# Nanobody variants against an archaeal FeoA protein

The target was an archaeal protein of the FeoA family, a group of small proteins associated with ferrous iron uptake. Its binding site was a surface of β-strands and neighbouring loops, with a helix at one edge.

Target sequence: MHLTELLPGEFANIMEINGGSHLVQQLALRGLCPGKRVTMISGRCGPIVVKIHGESLVLGRGMAHKILVDR

Starting nanobody: ELQLVESGGGLVQAGGSLTVSCAASGRTSSILSIGWSRQAPGKERELVAGIVSGGRINYADTVKGRFTISRDNAKNTLYLQMNSLKPEDTAMYYCAAVLLESPLDVSSYWGQGTQVTVSG

Predicted complex (target, then binder):
């Protein structure tokens, strides 16, 4: 499922990121890589806010849509 | 700020049933999600079941059809009904909640756990 499908308070494991190597590297520097747990904070309207390794990260919806997760 | 207290664990025969409870007190209105995780000896803690504040329920595949999560909002109590128990379900069962701290942050809270032991 896409990261954008999580509801606030739900968490999932990152499966893959459907983007170029530059995007994958940038997200990995922020802890956003396959095998890591992500928790949805908000995202019904506007940017997606998630928590990873105790740090909050704001993502654009287009970027968040490229992140596949498994519950 | 948020307190979670589990109860109802014990020893049960394989194929049996058991209900565990979690009493929540304090900042219960800030809960985004609440659920059950378990940890067997030497294993990592795993999600068993969860409820988001909007009512969506999720189960781990290993417990689907056997376990039922429910919540009594009037009593601020979360329940896990466990049926058709297997020795593999033996674990410490933890109540856990995710709270909204600010528009950009959440915190996780855990109880002390209640032991469930399934003898075969």
């Amino acid at each position: 499922m896409h990261l954008t499908e999580l509801l606030p308070g739900e968490f999932a494991n990152i499966m893959e990121i459907n983007g170029g190597s530059h995007l994958v590297q940038q997200l990995a520097l922020r802890g956003l890589c396959p095998g890591k747990r992500v928790t949805m904070i908000s995202g019904r309207c506007g940017p997606i806010v998630v928590k990873i390794h105790g740090e909050s990260l704001v993502l654009g919806r287009g970027m968040a849509h490229k992140i596949l997760v498994d519950r | 700020e948020l307190q979670l207290v589990e109860s109802g664990g014990g020893l049960v025969q394989a194929g049996g049933s058991l209900t565990v409870s979690c009493a929540a007190s304090g900042r219960t209105s800030s809960i985004l999600s609440i659920g059950w995780s378990r940890q067997a000896p030497g294993k990592e803690r795993e999600l068993v079941a969860g409820i988001v504040s909007g009512g969506r329920i999720n189960y781990a595949d290993t417990v689907k059809g056997r376990f039922t999560i429910s919540r009594d909002n009037a009593k601020n109590t979360l329940y896990l009904q466990m049926n058709s128990l297997k020795p593999e379900d033996t674990a410490m069962y933890y109540c856990a909640a995710v709270l909204l701290e600010s528009p950009l942050d959440v915190s996780s809270y855990w109880g002390q756990g209640t032991q469930v032991t399934v003898s075969g």

All structures, and all verdicts on whether a replacement strengthened, weakened or maintained binding, were computed rather than measured. Residues are numbered sequentially along each chain, not by an antibody scheme.

In the starting model, the binder's CDR1 loop lay against target P8 and G9. CDR2 met target E5, L7, E10 and R71, while CDR3 reached target G9, I41, V49, K51 and S56. Each round was built on and compared with the baseline, the best design up to that point.

## CDR2 and the surface around target G9 and E10

Round 1 tried N58Y in CDR2, and predicted affinity decreased. Binder N58 had hydrogen bonded to target E10 and R71. Losing its amide may have cost those bonds, but the variant could not be placed reliably on the target. The starting design remained the baseline.

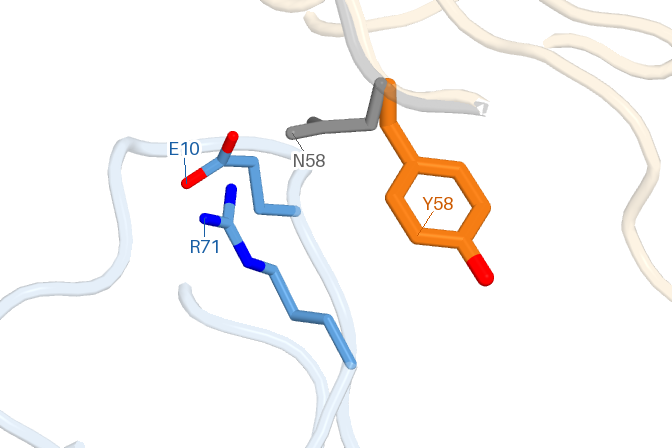
N58Y overlaid on the baseline pose near target E10 and R71, with the old side chain gray, the new one orange and target residues blue. Dashes in these pictures mark polar contacts in a single prediction; a bond that most other predictions lack is treated as absent in the text.

In round 2, V98I in CDR3 came out ahead in the prediction and was carried forward. Both valine and isoleucine packed against target G9. Glycine has no side chain, so the extra methyl group may have filled spare room over its backbone.

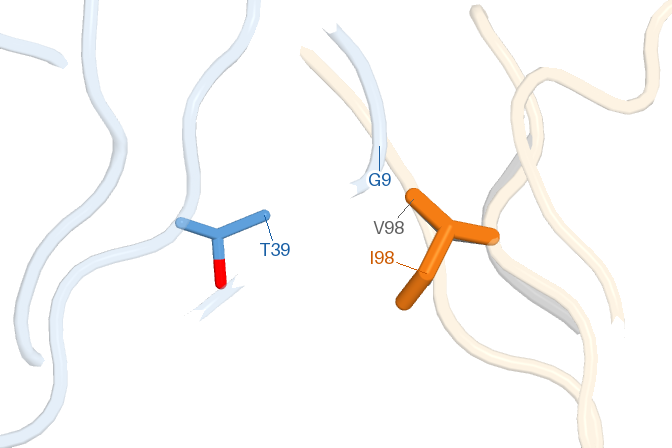
Binder V98I beside target G9 and T39.

Round 3 made the replacement N58D, and predicted binding was much weaker. No dependable pose emerged. Aspartate resembles asparagine in shape, but it lacks the amide's hydrogen bond donor, and its negative charge was probably unwelcome beside target E10.

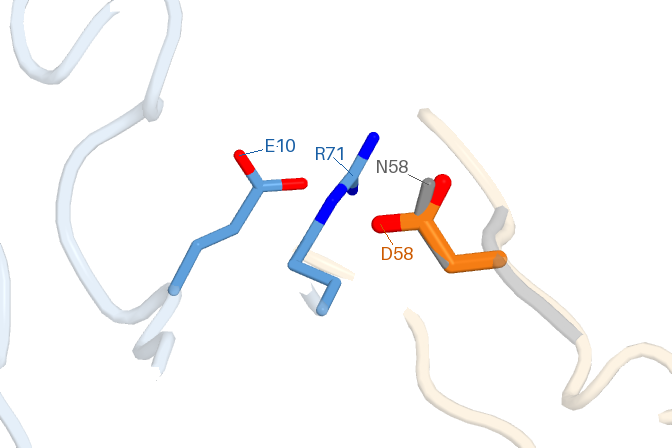
Binder N58D on the baseline pose, with target E10 and R71.

With S33Y in CDR1, round 4 fell far behind in the prediction. Binder S33 had nestled against target G9 and hydrogen bonded to its backbone. The variant's placement was uncertain, but such a close approach probably left no room for a ring.

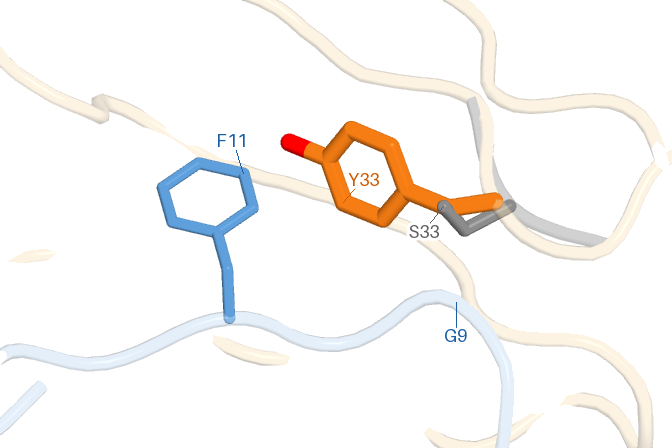
Binder S33Y on the baseline pose, with target G9 and F11.

Round 5 tested R56K in CDR2, which sharply decreased predicted affinity. Binder R56 had hydrogen bonded to the backbone of target E5, rested on L7 and formed a salt bridge with E10, despite the like charge of target R71 nearby. Lysine kept the charge but gave no convincing pose, suggesting that arginine's reach and flat, hydrogen-bonding head mattered.

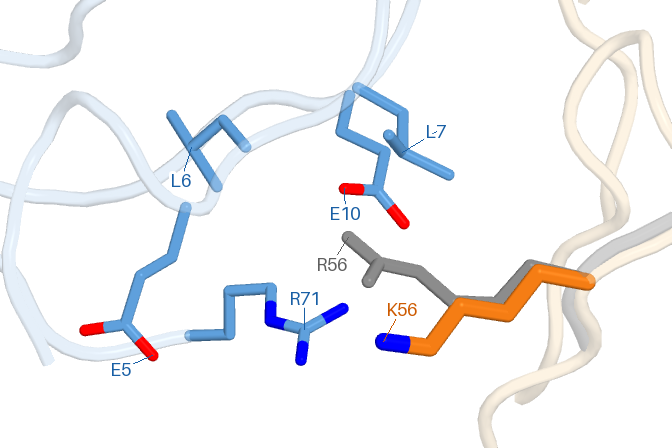
Binder R56K on the baseline pose, among target E5, L6, L7, E10 and R71.

## Around target R71 and R37

Round 6 combined N58Y with S108E in CDR3, and predicted binding was much stronger. Binder Y58 packed against target R71 in place of the old hydrogen bonds. Binder E108 formed a salt bridge with target R37, where serine had made no lasting contact. Binder R56 also no longer sat close to the positive charge of target R71.

Because N58Y alone had lost ground, the new salt bridge was a plausible source of the gain. However, S108E was never tested alone, and the baseline had acquired I98 since round 1. Both replacements were carried forward.

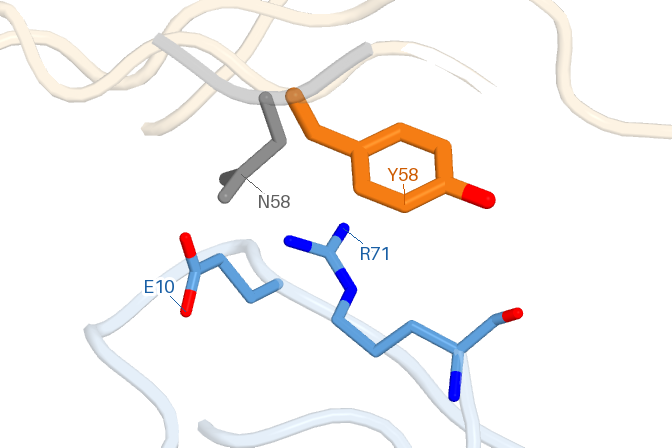
Binder N58Y beside target E10 and R71.

In round 7, Y58R came out far behind in the prediction. Binder R58 still lay against target R71, now bringing like charges together, and formed a salt bridge with target E10. Meanwhile, binder R56 lost its bonds to target E5 and E10, and framework L47 left target F11, although binder S53 gained contact with target P8. The two binder arginines may have competed for the same glutamate and shifted the interface.

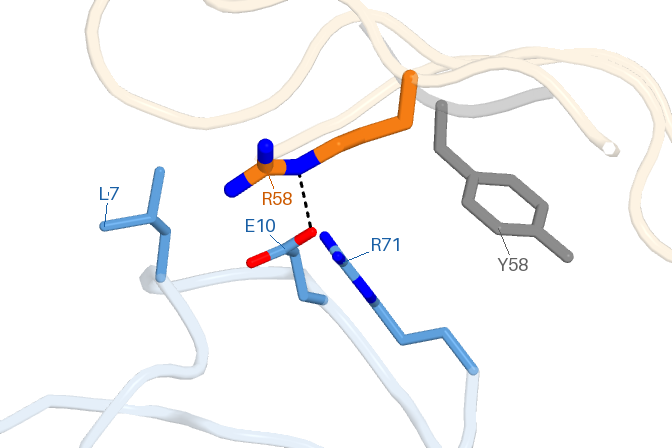
Binder Y58R with target L7, E10 and R71.

## CDR1 and its neighbours along target E5 to E10

Round 8 paired S33A with I98V, and predicted affinity decreased steeply. Both binder positions had touched target G9, and the variant found no reliable pose. Alanine lacks serine's hydrogen-bonding hydroxyl, while valine undid the replacement from round 2, so either could have contributed.

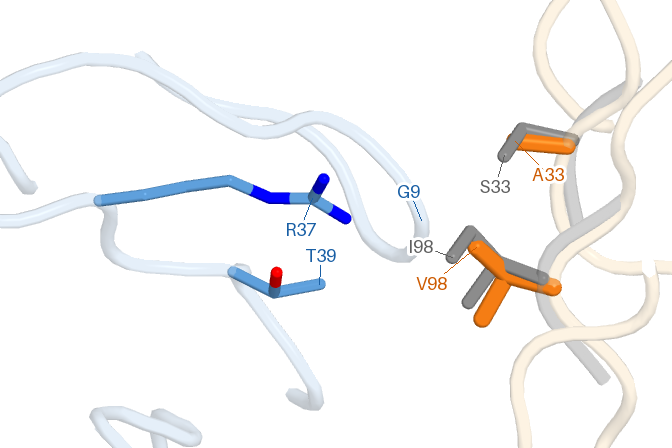
Binder S33A and I98V on the baseline pose, with target G9, R37 and T39.

L32Q and R56Y, in round 9, left predicted binding much weaker. Binder L32 had covered target P8 and G9, a patch likely to suit leucine better than polar glutamine. Tyrosine could not reproduce the salt bridge from binder R56 to target E10. The pose was unresolved, and the two effects could not be separated.

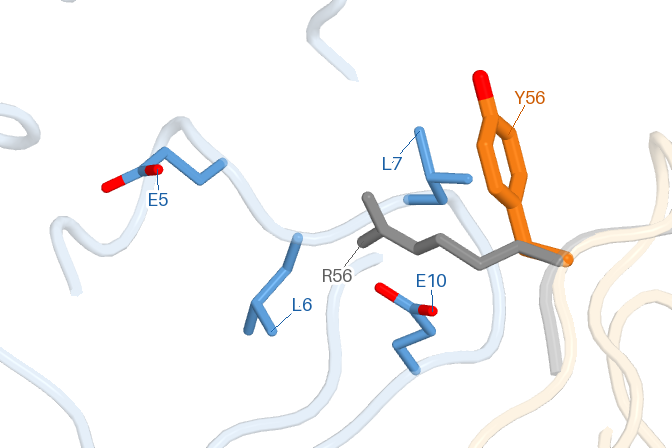
Binder R56Y on the baseline pose, with target E5, L6, L7 and E10.

Round 10 joined R56K to Y58N and finished far behind in the prediction, without a trustworthy pose. The binder gave up both the arginine spanning target E5, L7 and E10 and the ring against target R71. The result agreed with round 5, though the share due to Y58N was unknown.

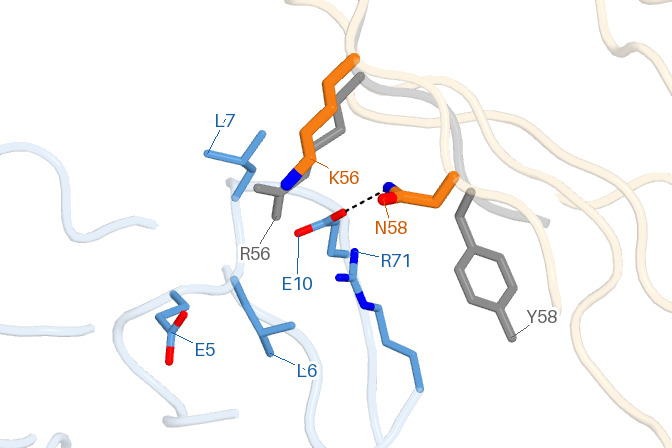
Binder R56K and Y58N with target E5, L6, L7, E10 and R71.

## CDR3 on the target strands

Round 11 introduced Y58D and L104V, and predicted affinity dropped greatly. Binder L104 had packed against target V49 while its backbone hydrogen bonded to target S56. The shorter valine may have fallen short of V49, and aspartate may have repelled target E10, but there was no firm pose to check either idea against.

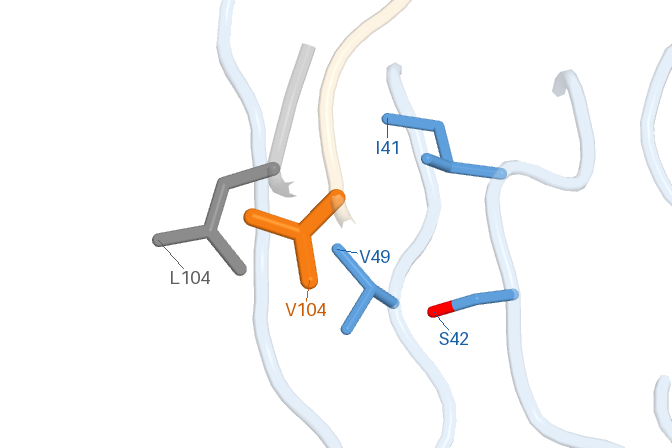
Binder L104V on the baseline pose, with target I41, S42 and V49.

In round 12, L100I with L104Y also came out far behind in the prediction. Binder L100 had only grazed target I41, whereas L104 sat against target V49. A bulky tyrosine might have crowded that strand, although the placement was uncertain and this round isolated neither replacement. The round 6 design remained the baseline.

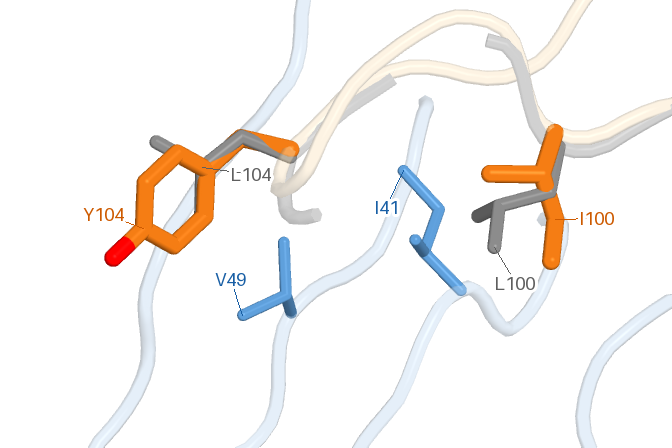
Binder L100I and L104Y on the baseline pose, with target I41 and V49.

## Contacts across the three CDRs

Round 13 made V52A and S53R in CDR2, and predicted affinity increased. Binder V52 had touched target E10, and A52 touched both L7 and E10, perhaps because a smaller side chain let the loop settle closer. Binder position 53 had no persistent partner before or after, so the contacts did not explain any part arginine played. Both replacements entered the baseline.

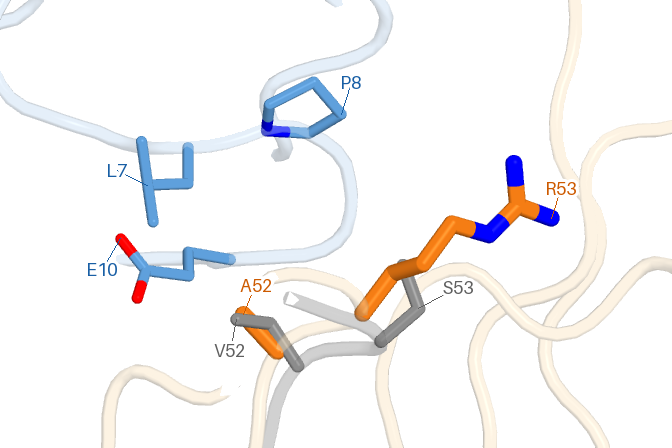
Binder V52A and S53R with target L7, P8 and E10.

Y58R and E108Q followed in round 14, giving much weaker predicted binding. Neutral glutamine could not keep the salt bridge from binder E108 to target R37, and arginine at 58 may again have conflicted with target R71. No clear pose was obtained, and neither replacement could be assigned the whole loss.

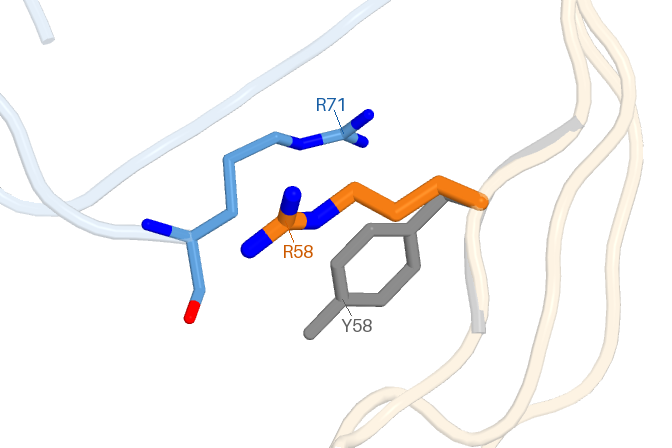
Binder Y58R on the baseline pose, beside target R71.

Round 15 tried L100I alone, and predicted affinity was essentially unchanged. Either side chain merely brushed target I41, and the baseline kept leucine. This pointed to L104Y as the likelier cause of the loss in round 12, though the baselines differed.

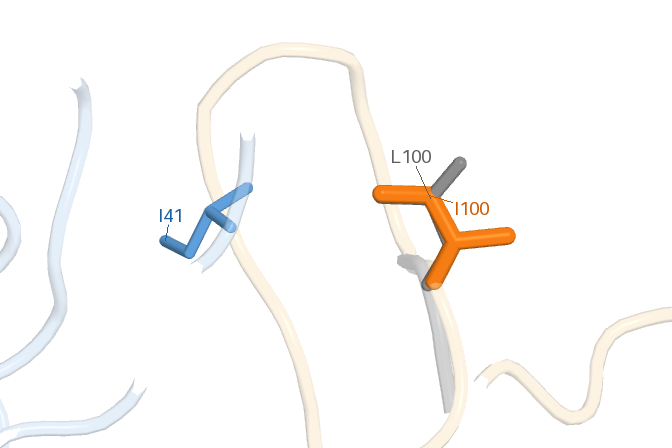
Binder L100I beside target I41.

In round 16, S33M put the design far behind in the prediction and was not kept. Its pose was unreliable. Methionine is longer than serine and has no hydroxyl to offer the backbone of target G9. Together with the tyrosine and alanine variants, this suggested a need for both small size and hydrogen bonding.

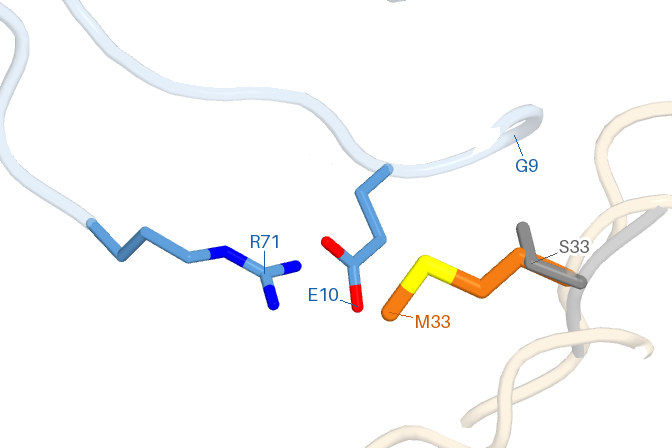
Binder S33M on the baseline pose, with target G9, E10 and R71.

## The whole interface

The best design came from round 13 and carried V52A, S53R, N58Y, V98I and S108E. Its predicted binding was much stronger than that of the starting nanobody, and its interface was modelled with confidence.

Final nanobody: ELQLVESGGGLVQAGGSLTVSCAASGRTSSILSIGWSRQAPGKERELVAGIARGGRIYYADTVKGRFTISRDNAKNTLYLQMNSLKPEDTAMYYCAAILLESPLDVSEYWGQGTQVTVSG

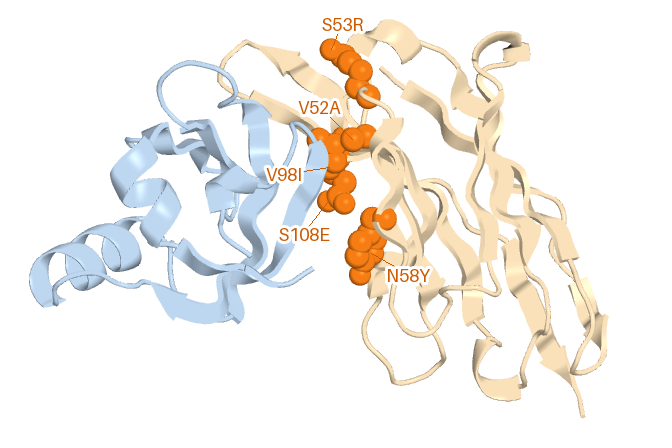
The final complex, with the target pale blue, the binder pale orange and side chains that differ from the start as orange spheres.

The predictions favored a close fit around target P8 and G9, using nonpolar binder L32 and I98 and a small, hydrogen-bonding S33, with framework L47 against target F11. In CDR2 they favored arginine at 56 to engage target E5, L7 and E10. Tyrosine at 58, against target R71, was favored when paired with glutamate at 108, opposite target R37. Alanine at 52 was likewise supported only as a pair with arginine at 53.

On the strands, the favored design kept binder L104 on target V49. It also kept binder D105 paired with target K51, and binder V106 on target I41 and K51, though those two binder positions were never varied. The predictions argued against bulk at binder position 33, lysine at 56, aspartate or arginine at 58 and, less directly, tyrosine at 104.